# Editing a nanobody against Bm9891

The nanobody covered a mixed surface on Bm9891, a protein from the Onchocercidae. Hydrophobic side chains from a helix and neighbouring strands lay there beside acidic residues and a lysine.

Target sequence: MLYVRKRDEQIYTPLHIIPPSLTGFIQAVVEKFGVESDKISGLFKQCTKGVTVKLDDDMLKHYCNEDTFIIDIEQAQDDPSCCTVTLIELPPTHFSQAT

Starting nanobody: QVQLVETGGGLVQPGGSLKLSCAASGSTSGIDTMGWYRQAPGKQRELVATMLDGTVLRSEDSVKGRFTISRDNAKNTVYLQMNSLKPEDTAVYYCNAKDFGYPKGNYWGQGTQVTVSS

The two are predicted to dock like this:
Amino acid sequence: MLYVRKRDEQIYTPLHIIPPSLTGFIQAVVEKFGVESDKISGLFKQCTKGVTVKLDDDMLKHYCNEDTFIIDIEQAQDDPSCCTVTLIELPPTHFSQAT
Amino acid sequence: QVQLVETGGGLVQPGGSLKLSCAASGSTSGIDTMGWYRQAPGKQRELVATMLDGTVLRSEDSVKGRFTISRDNAKNTVYLQMNSLKPEDTAVYYCNAKDFGYPKGNYWGQGTQVTVSS
């Protein structure tokens, strides 16, 4: 399970990725955000330094340990009938203790 | 760059069966999903079924129990076993493959005609 929020939201939503794989991730995104699975044309992760990589099964096995992300679901630039899904890594939160 | 070639279409009687095949060639190592779409005359192209690796992602309700998608990743080939065919299944069937990477890929075959008629 990992936690996501849209950029303009404050509260995280859990994604139950079962199994912890691209397939499980797609199904969780379809269920939570109403995206059609056949319309997804790209799955990415963006690191805090702005590097964007392809999301894969091994990453999802690692992240499905209560990690947190911003989720971007955007219309694909090359095909407006499709969308891309990006997990955006947040900066480390070791300074984020309450007050 | 990926090229998709469909085979196995044809004319069949209602209640009959066909098996479609779609072979991918070229830069196939990045392909994530493969699947089948269909377009009947005068209608929009619609999803039939898609797979990621060995798992069915989606299969349309109108074909569930009759059509089975399968995939041989070693051959980069997707199949559609079509049973209990109905006249309503008459369409051009298109193979699709997607690479979710960067740069993304979205590839289509030329289509194969399936005609179900008595």

Nothing was measured in a lab, so every structure and outcome here is a computed prediction. Numbering runs sequentially along each chain, without an antibody scheme.

At the start, the binder's CDR1 met target K54, while CDR2 lay against target L22, T23, I26 and D38. CDR3 reached the stretch from target I40 to F44. Each mutant was made from the best design so far and compared with it, and all edits were in the binder.

## 1. T55→L

T55→L gave a predicted loss. This CDR2 threonine had rested against target T23, and with leucine the complex could not be modelled reliably. A larger, wholly nonpolar side chain may have suited this spot poorly. The starting design was kept.

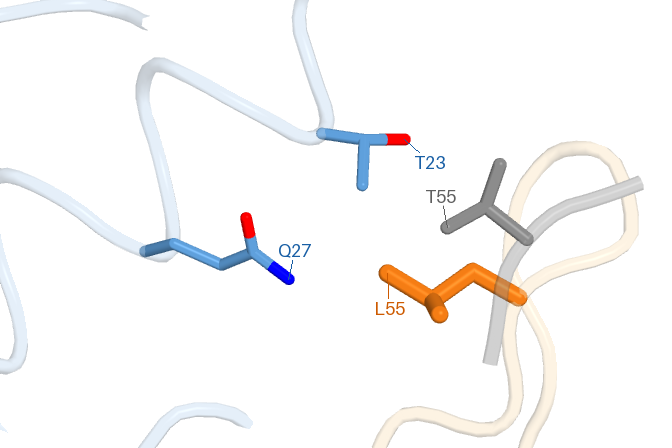
T55→L near target T23 and Q27, with the old side chain gray, the new one orange and target residues blue. Only one of the repeated predictions is pictured each time, with dashes for its possible hydrogen bonds; the text counts only contacts that most of the models share.

## 2. K98→Y/Y102→T

Computed binding went down with K98→Y/Y102→T. In CDR3, K98 had hydrogen-bonded to the backbone of target D38, whereas Y102 only grazed target F44. The mutant's placement was uncertain. Losing the lysine's bond was a plausible cause, though the edits were not tested separately.

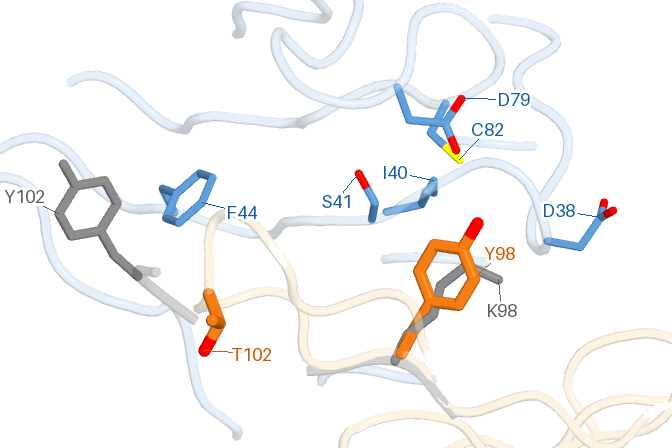
K98→Y/Y102→T laid onto the earlier pose, near target D38, I40, S41 and F44.

## 3. T50→I/K104→H

T50→I/K104→H was predicted to be helpful. In CDR2, isoleucine settled against target D38, which threonine had hardly reached. In CDR3, histidine traded the lysine's salt bridge to target D78 for a hydrogen bond, staying against target S41 and F44 but leaving G42 and T84. Binder Y102 also gained contact with target T52.

Closer packing may have outweighed the lost charge pair, but neither edit could be credited alone. Both were carried forward.

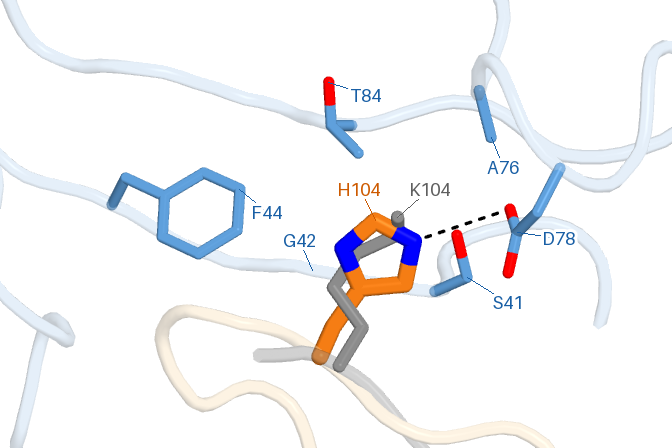
K104→H among target S41, G42, F44, D78 and T84.

## 4. L57→A/N106→D

Predicted affinity was much lower for L57→A/N106→D, and no dependable complex emerged. L57 in CDR2 had lightly touched target T23, I26 and S37, while N106 in CDR3 skimmed target D79 and C82. Alanine removed hydrophobic bulk and aspartate put a negative charge near an acid, so either could have hurt.

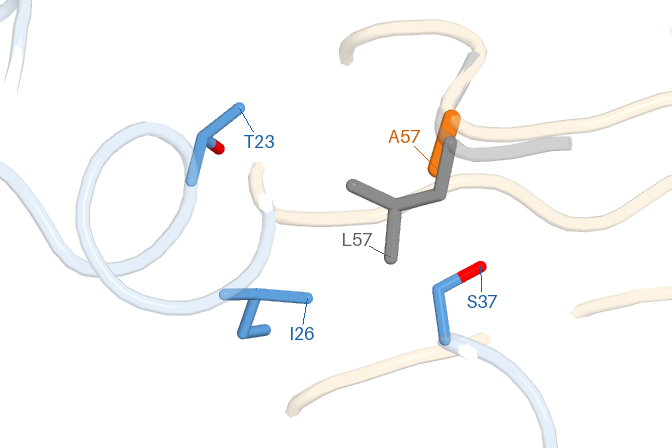
L57→A laid onto the earlier pose, beside target T23, I26 and S37.

## 5. T55→N/R58→K

With T55→N/R58→K, predicted binding was essentially unchanged. Lysine kept the CDR2 arginine's salt bridges to target E36 and D38, suggesting that either positive side chain could serve. Asparagine made looser contact with target T23 than threonine had. The pair was not adopted.

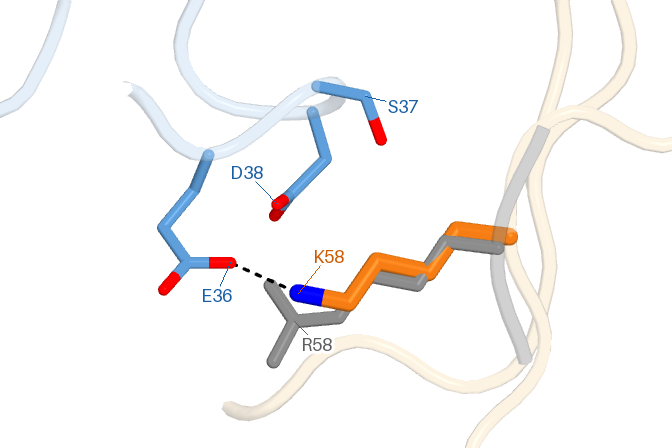
R58→K beside target E36, S37 and D38.

## 6. L52→N/T55→L

L52→N/T55→L brought a large predicted loss and left the binding position unresolved. L52 in CDR2 had nestled against target L22 and T23, where a polar amide would probably fit less well. T55→L had already been unfavorable alone, however, so the cost of changing L52 remained unclear.

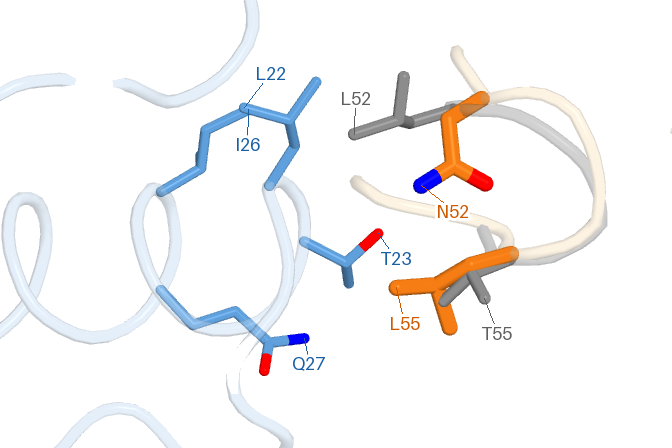
L52→N/T55→L laid onto the earlier pose, near target L22, T23, I26 and Q27.

## 7. G30→Y/F100→V

Computed binding fell sharply with G30→Y/F100→V. G30 in CDR1 had only brushed target K54. F100 in CDR3 had lain against target I26 and I40 through L43, with a backbone hydrogen bond to L43. The mutant had no trustworthy pose, but valine seemed too small to replace that ring.

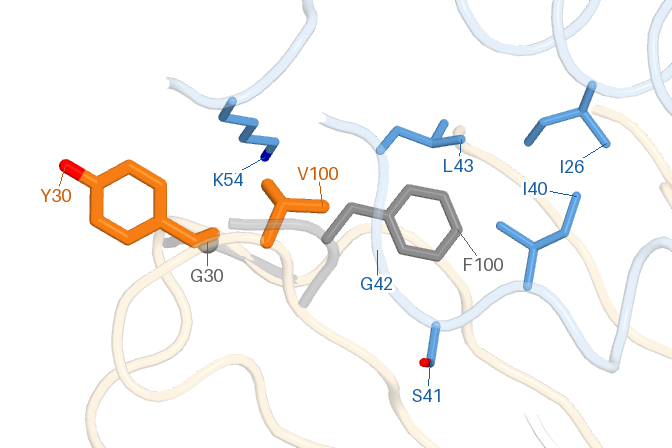
G30→Y/F100→V laid onto the earlier pose, with target I26, I40 through L43, and K54.

## 8. L57→G/K98→D

L57→G/K98→D was predicted to be very harmful, and the model could not place it with confidence. Glycine removed the side chain near target I26. Aspartate could not donate the lysine's hydrogen bond to the target D38 backbone, and it reversed the charge beside that acid. Their separate effects were unknown.

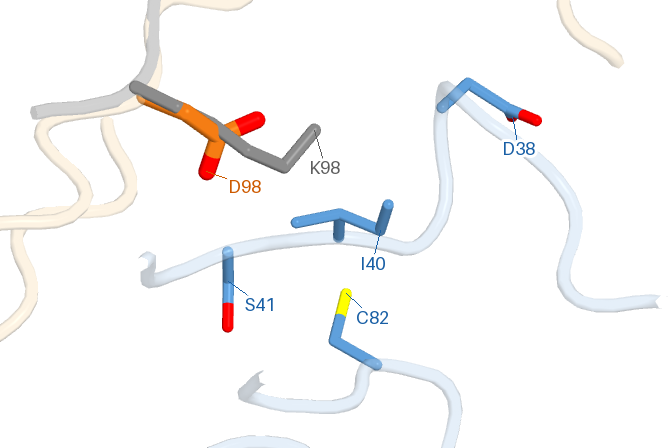
K98→D laid onto the earlier pose, near target D38, I40 and S41.

## 9. D32→I/I50→V

For D32→I/I50→V, predicted binding was greatly reduced, with no reliable complex to inspect. Isoleucine could not form the salt bridge from D32 in CDR1 to target K54, and valine shortened the side chain resting on target D38. The lost charge pair seemed the likelier cause, but it was not isolated.

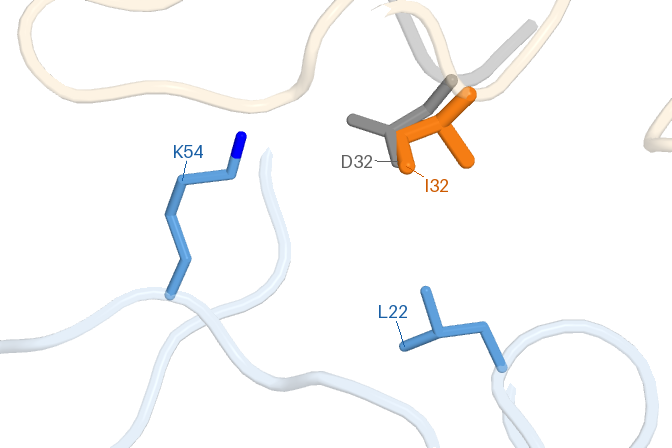
D32→I near target L22 and K54.

## 10. T55→I/G101→E

Predicted affinity was lower with T55→I/G101→E. Isoleucine still lay against target T23. Glutamate in CDR3, like the glycine before it, only skimmed target F44 and K54, forming no salt bridge. Binder Y102 lost contact with target T52, perhaps because the loop shifted, but the contacts gave no firm explanation.

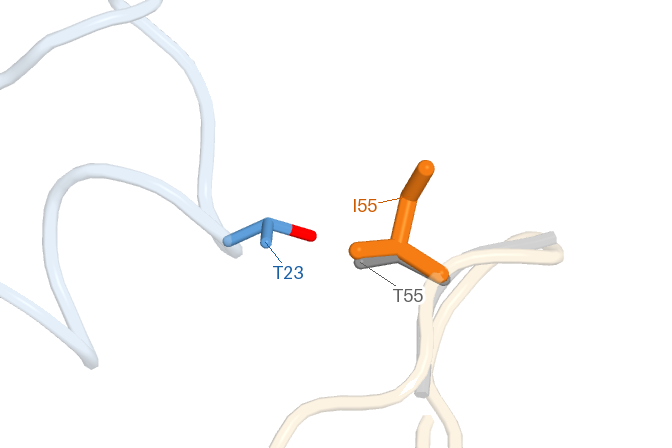
T55→I beside target T23.

## 11. R58→H/F100→M

R58→H/F100→M produced a predicted loss and an uncertain pose. Histidine, mostly uncharged at neutral pH, was a poor substitute for salt bridges to target E36 and D38. Methionine stayed hydrophobic but lacked the flat ring that had met target I26 and L43. Either change could have been responsible.

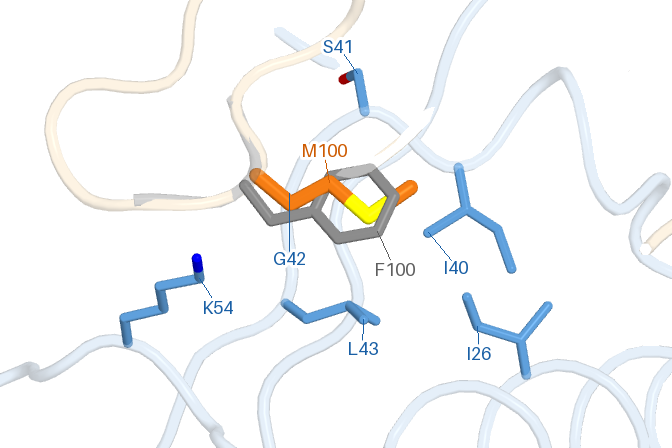
F100→M near target I26, I40 through L43, and K54.

## 12. K98→Y/G101→T

Computed binding dropped steeply for K98→Y/G101→T, which could not be positioned reliably. Tyrosine replaced the lysine that had bonded to the target D38 backbone and leaned on target S41. Threonine may also have restricted the loop near target F44 and K54. Every K98 replacement had fared poorly, though always with a second edit.

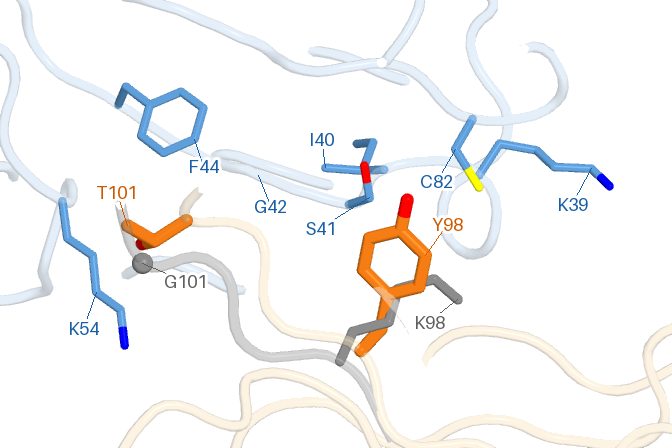
K98→Y/G101→T laid onto the earlier pose, near target I40, S41, F44 and K54.

## 13. R58→K/P103→Y

R58→K/P103→Y gave a predicted gain. Lysine preserved the salt bridges to target E36 and D38. In CDR3, proline had made no lasting contact, whereas tyrosine lay against target F44. Binder D99 gained a salt bridge to target K54, and N106 a hydrogen bond to target D79. Meanwhile, binder Y102 drew away from target F44 and T52, and H104 from target S41.

The new aromatic contact was the more likely source of the gain, although P103→Y was not tried alone. Both edits were carried forward.

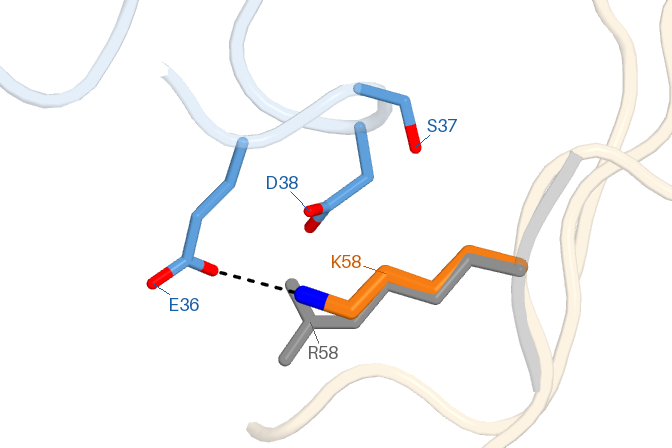
R58→K with target E36, S37 and D38.

## 14. Y102→N

Predicted binding was improved by Y102→N. Both residues made only glancing contact with target S41 and F44. Binder T55 loosened from target T23, and D99 lost its salt bridge to target K54, so the contacts did not explain the gain. Perhaps the loop no longer needed a ring here once Y103 met target F44. The edit was kept.

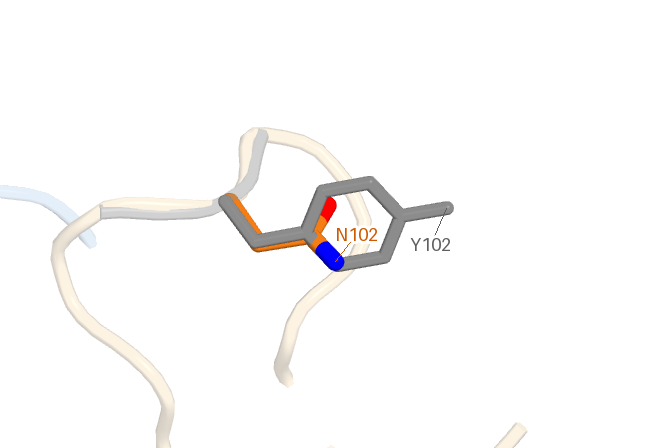
Y102→N, with no target residue close enough to be drawn.

## 15. F100→L/G101→N

Computed binding went down with F100→L/G101→N. Leucine kept contact with target S41 and L43, including the backbone hydrogen bond, but no longer reached target I26, I40 or G42. Asparagine bonded to the backbone of target L43 and L55 and pressed against target K54, while binder D32 lost its salt bridge to that lysine. The new bonds apparently did not repay these losses.

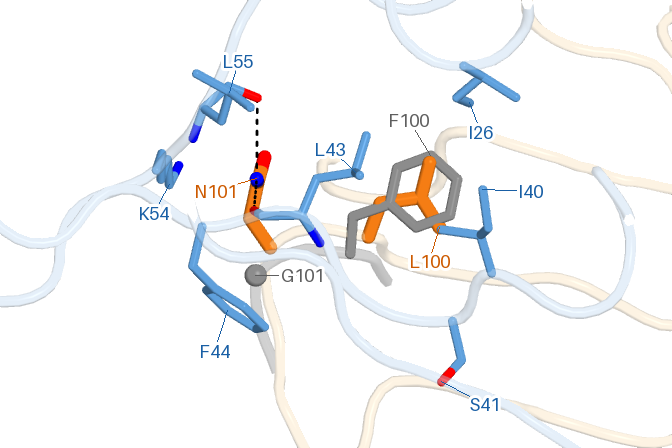
F100→L/G101→N among target I26, I40, S41, L43, K54 and L55.

## 16. D99→W

D99→W was predicted to be harmful. Like the CDR3 aspartate, tryptophan scarcely touched target S41 and K54, so its bulk added no real packing. Binder H104 also lost its hydrogen bond to target D78. The ring may have disturbed the loop, and it removed a negative charge near the target's lysine.

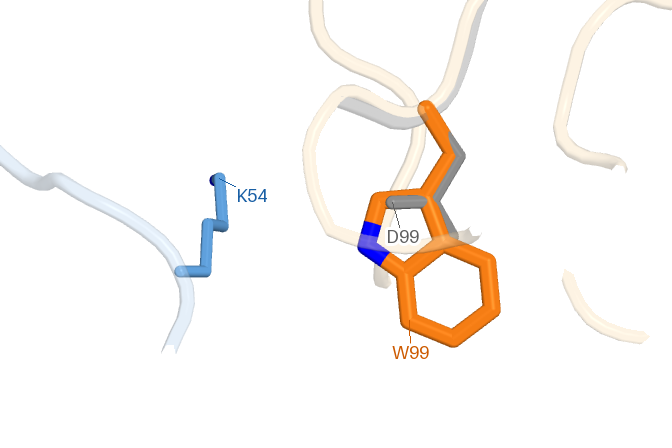
D99→W beside target K54.

## 17. G30→Y

G30→Y was predicted to be harmless, but offered no advantage and was not kept. A backbone hydrogen bond to target K54 gave way to a faint contact. This tolerance pointed to F100→V as the main problem in mutant 7, although the surrounding sequence had since changed.

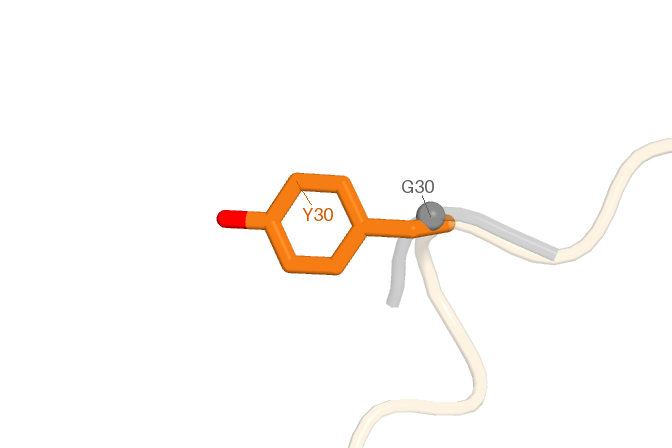
G30→Y, with no target residue near enough to be shown.

## The final design

The best design overall was mutant 14, carrying T50→I/R58→K/Y102→N/P103→Y/K104→H. Its predicted binding was far better than the starting nanobody's, and its interface was modelled with confidence.

Final sequence: QVQLVETGGGLVQPGGSLKLSCAASGSTSGIDTMGWYRQAPGKQRELVAIMLDGTVLKSEDSVKGRFTISRDNAKNTVYLQMNSLKPEDTAVYYCNAKDFGNYHGNYWGQGTQVTVSS

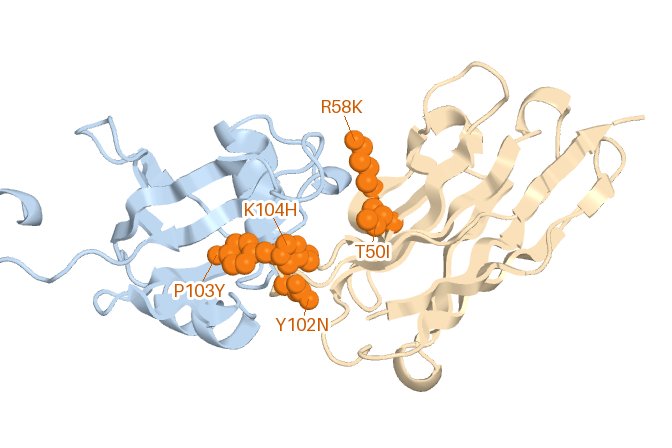
The final complex, with the target pale blue, the binder pale orange and side chains that differ from the start as orange spheres.

## What this target wants from a binder

The predictions favored a phenylalanine at binder position 100, spanning target I26 and I40 through L43, and a tyrosine at 103 against target F44. Leucines at binder 52 and 57 covered the helix bearing target L22 and I26.

Around target D38, the favored binder offered a positive side chain at 58, which also reached target E36, and a lysine at 98 for the backbone bond. Binder I50 and framework L47 supplied packing there, and framework Y37 added hydrogen bonds. Elsewhere, binder D32 paired with target K54, and H104 bonded to target D78.

Small polar residues suited binder 55 and 102 in the models. The predictions argued against leucine at 55 and tryptophan at 99. With less certainty, since those edits came in pairs, they also argued against shrinking L57 or F100, replacing L52 or G101, and removing the charges at 32, 58 or 98.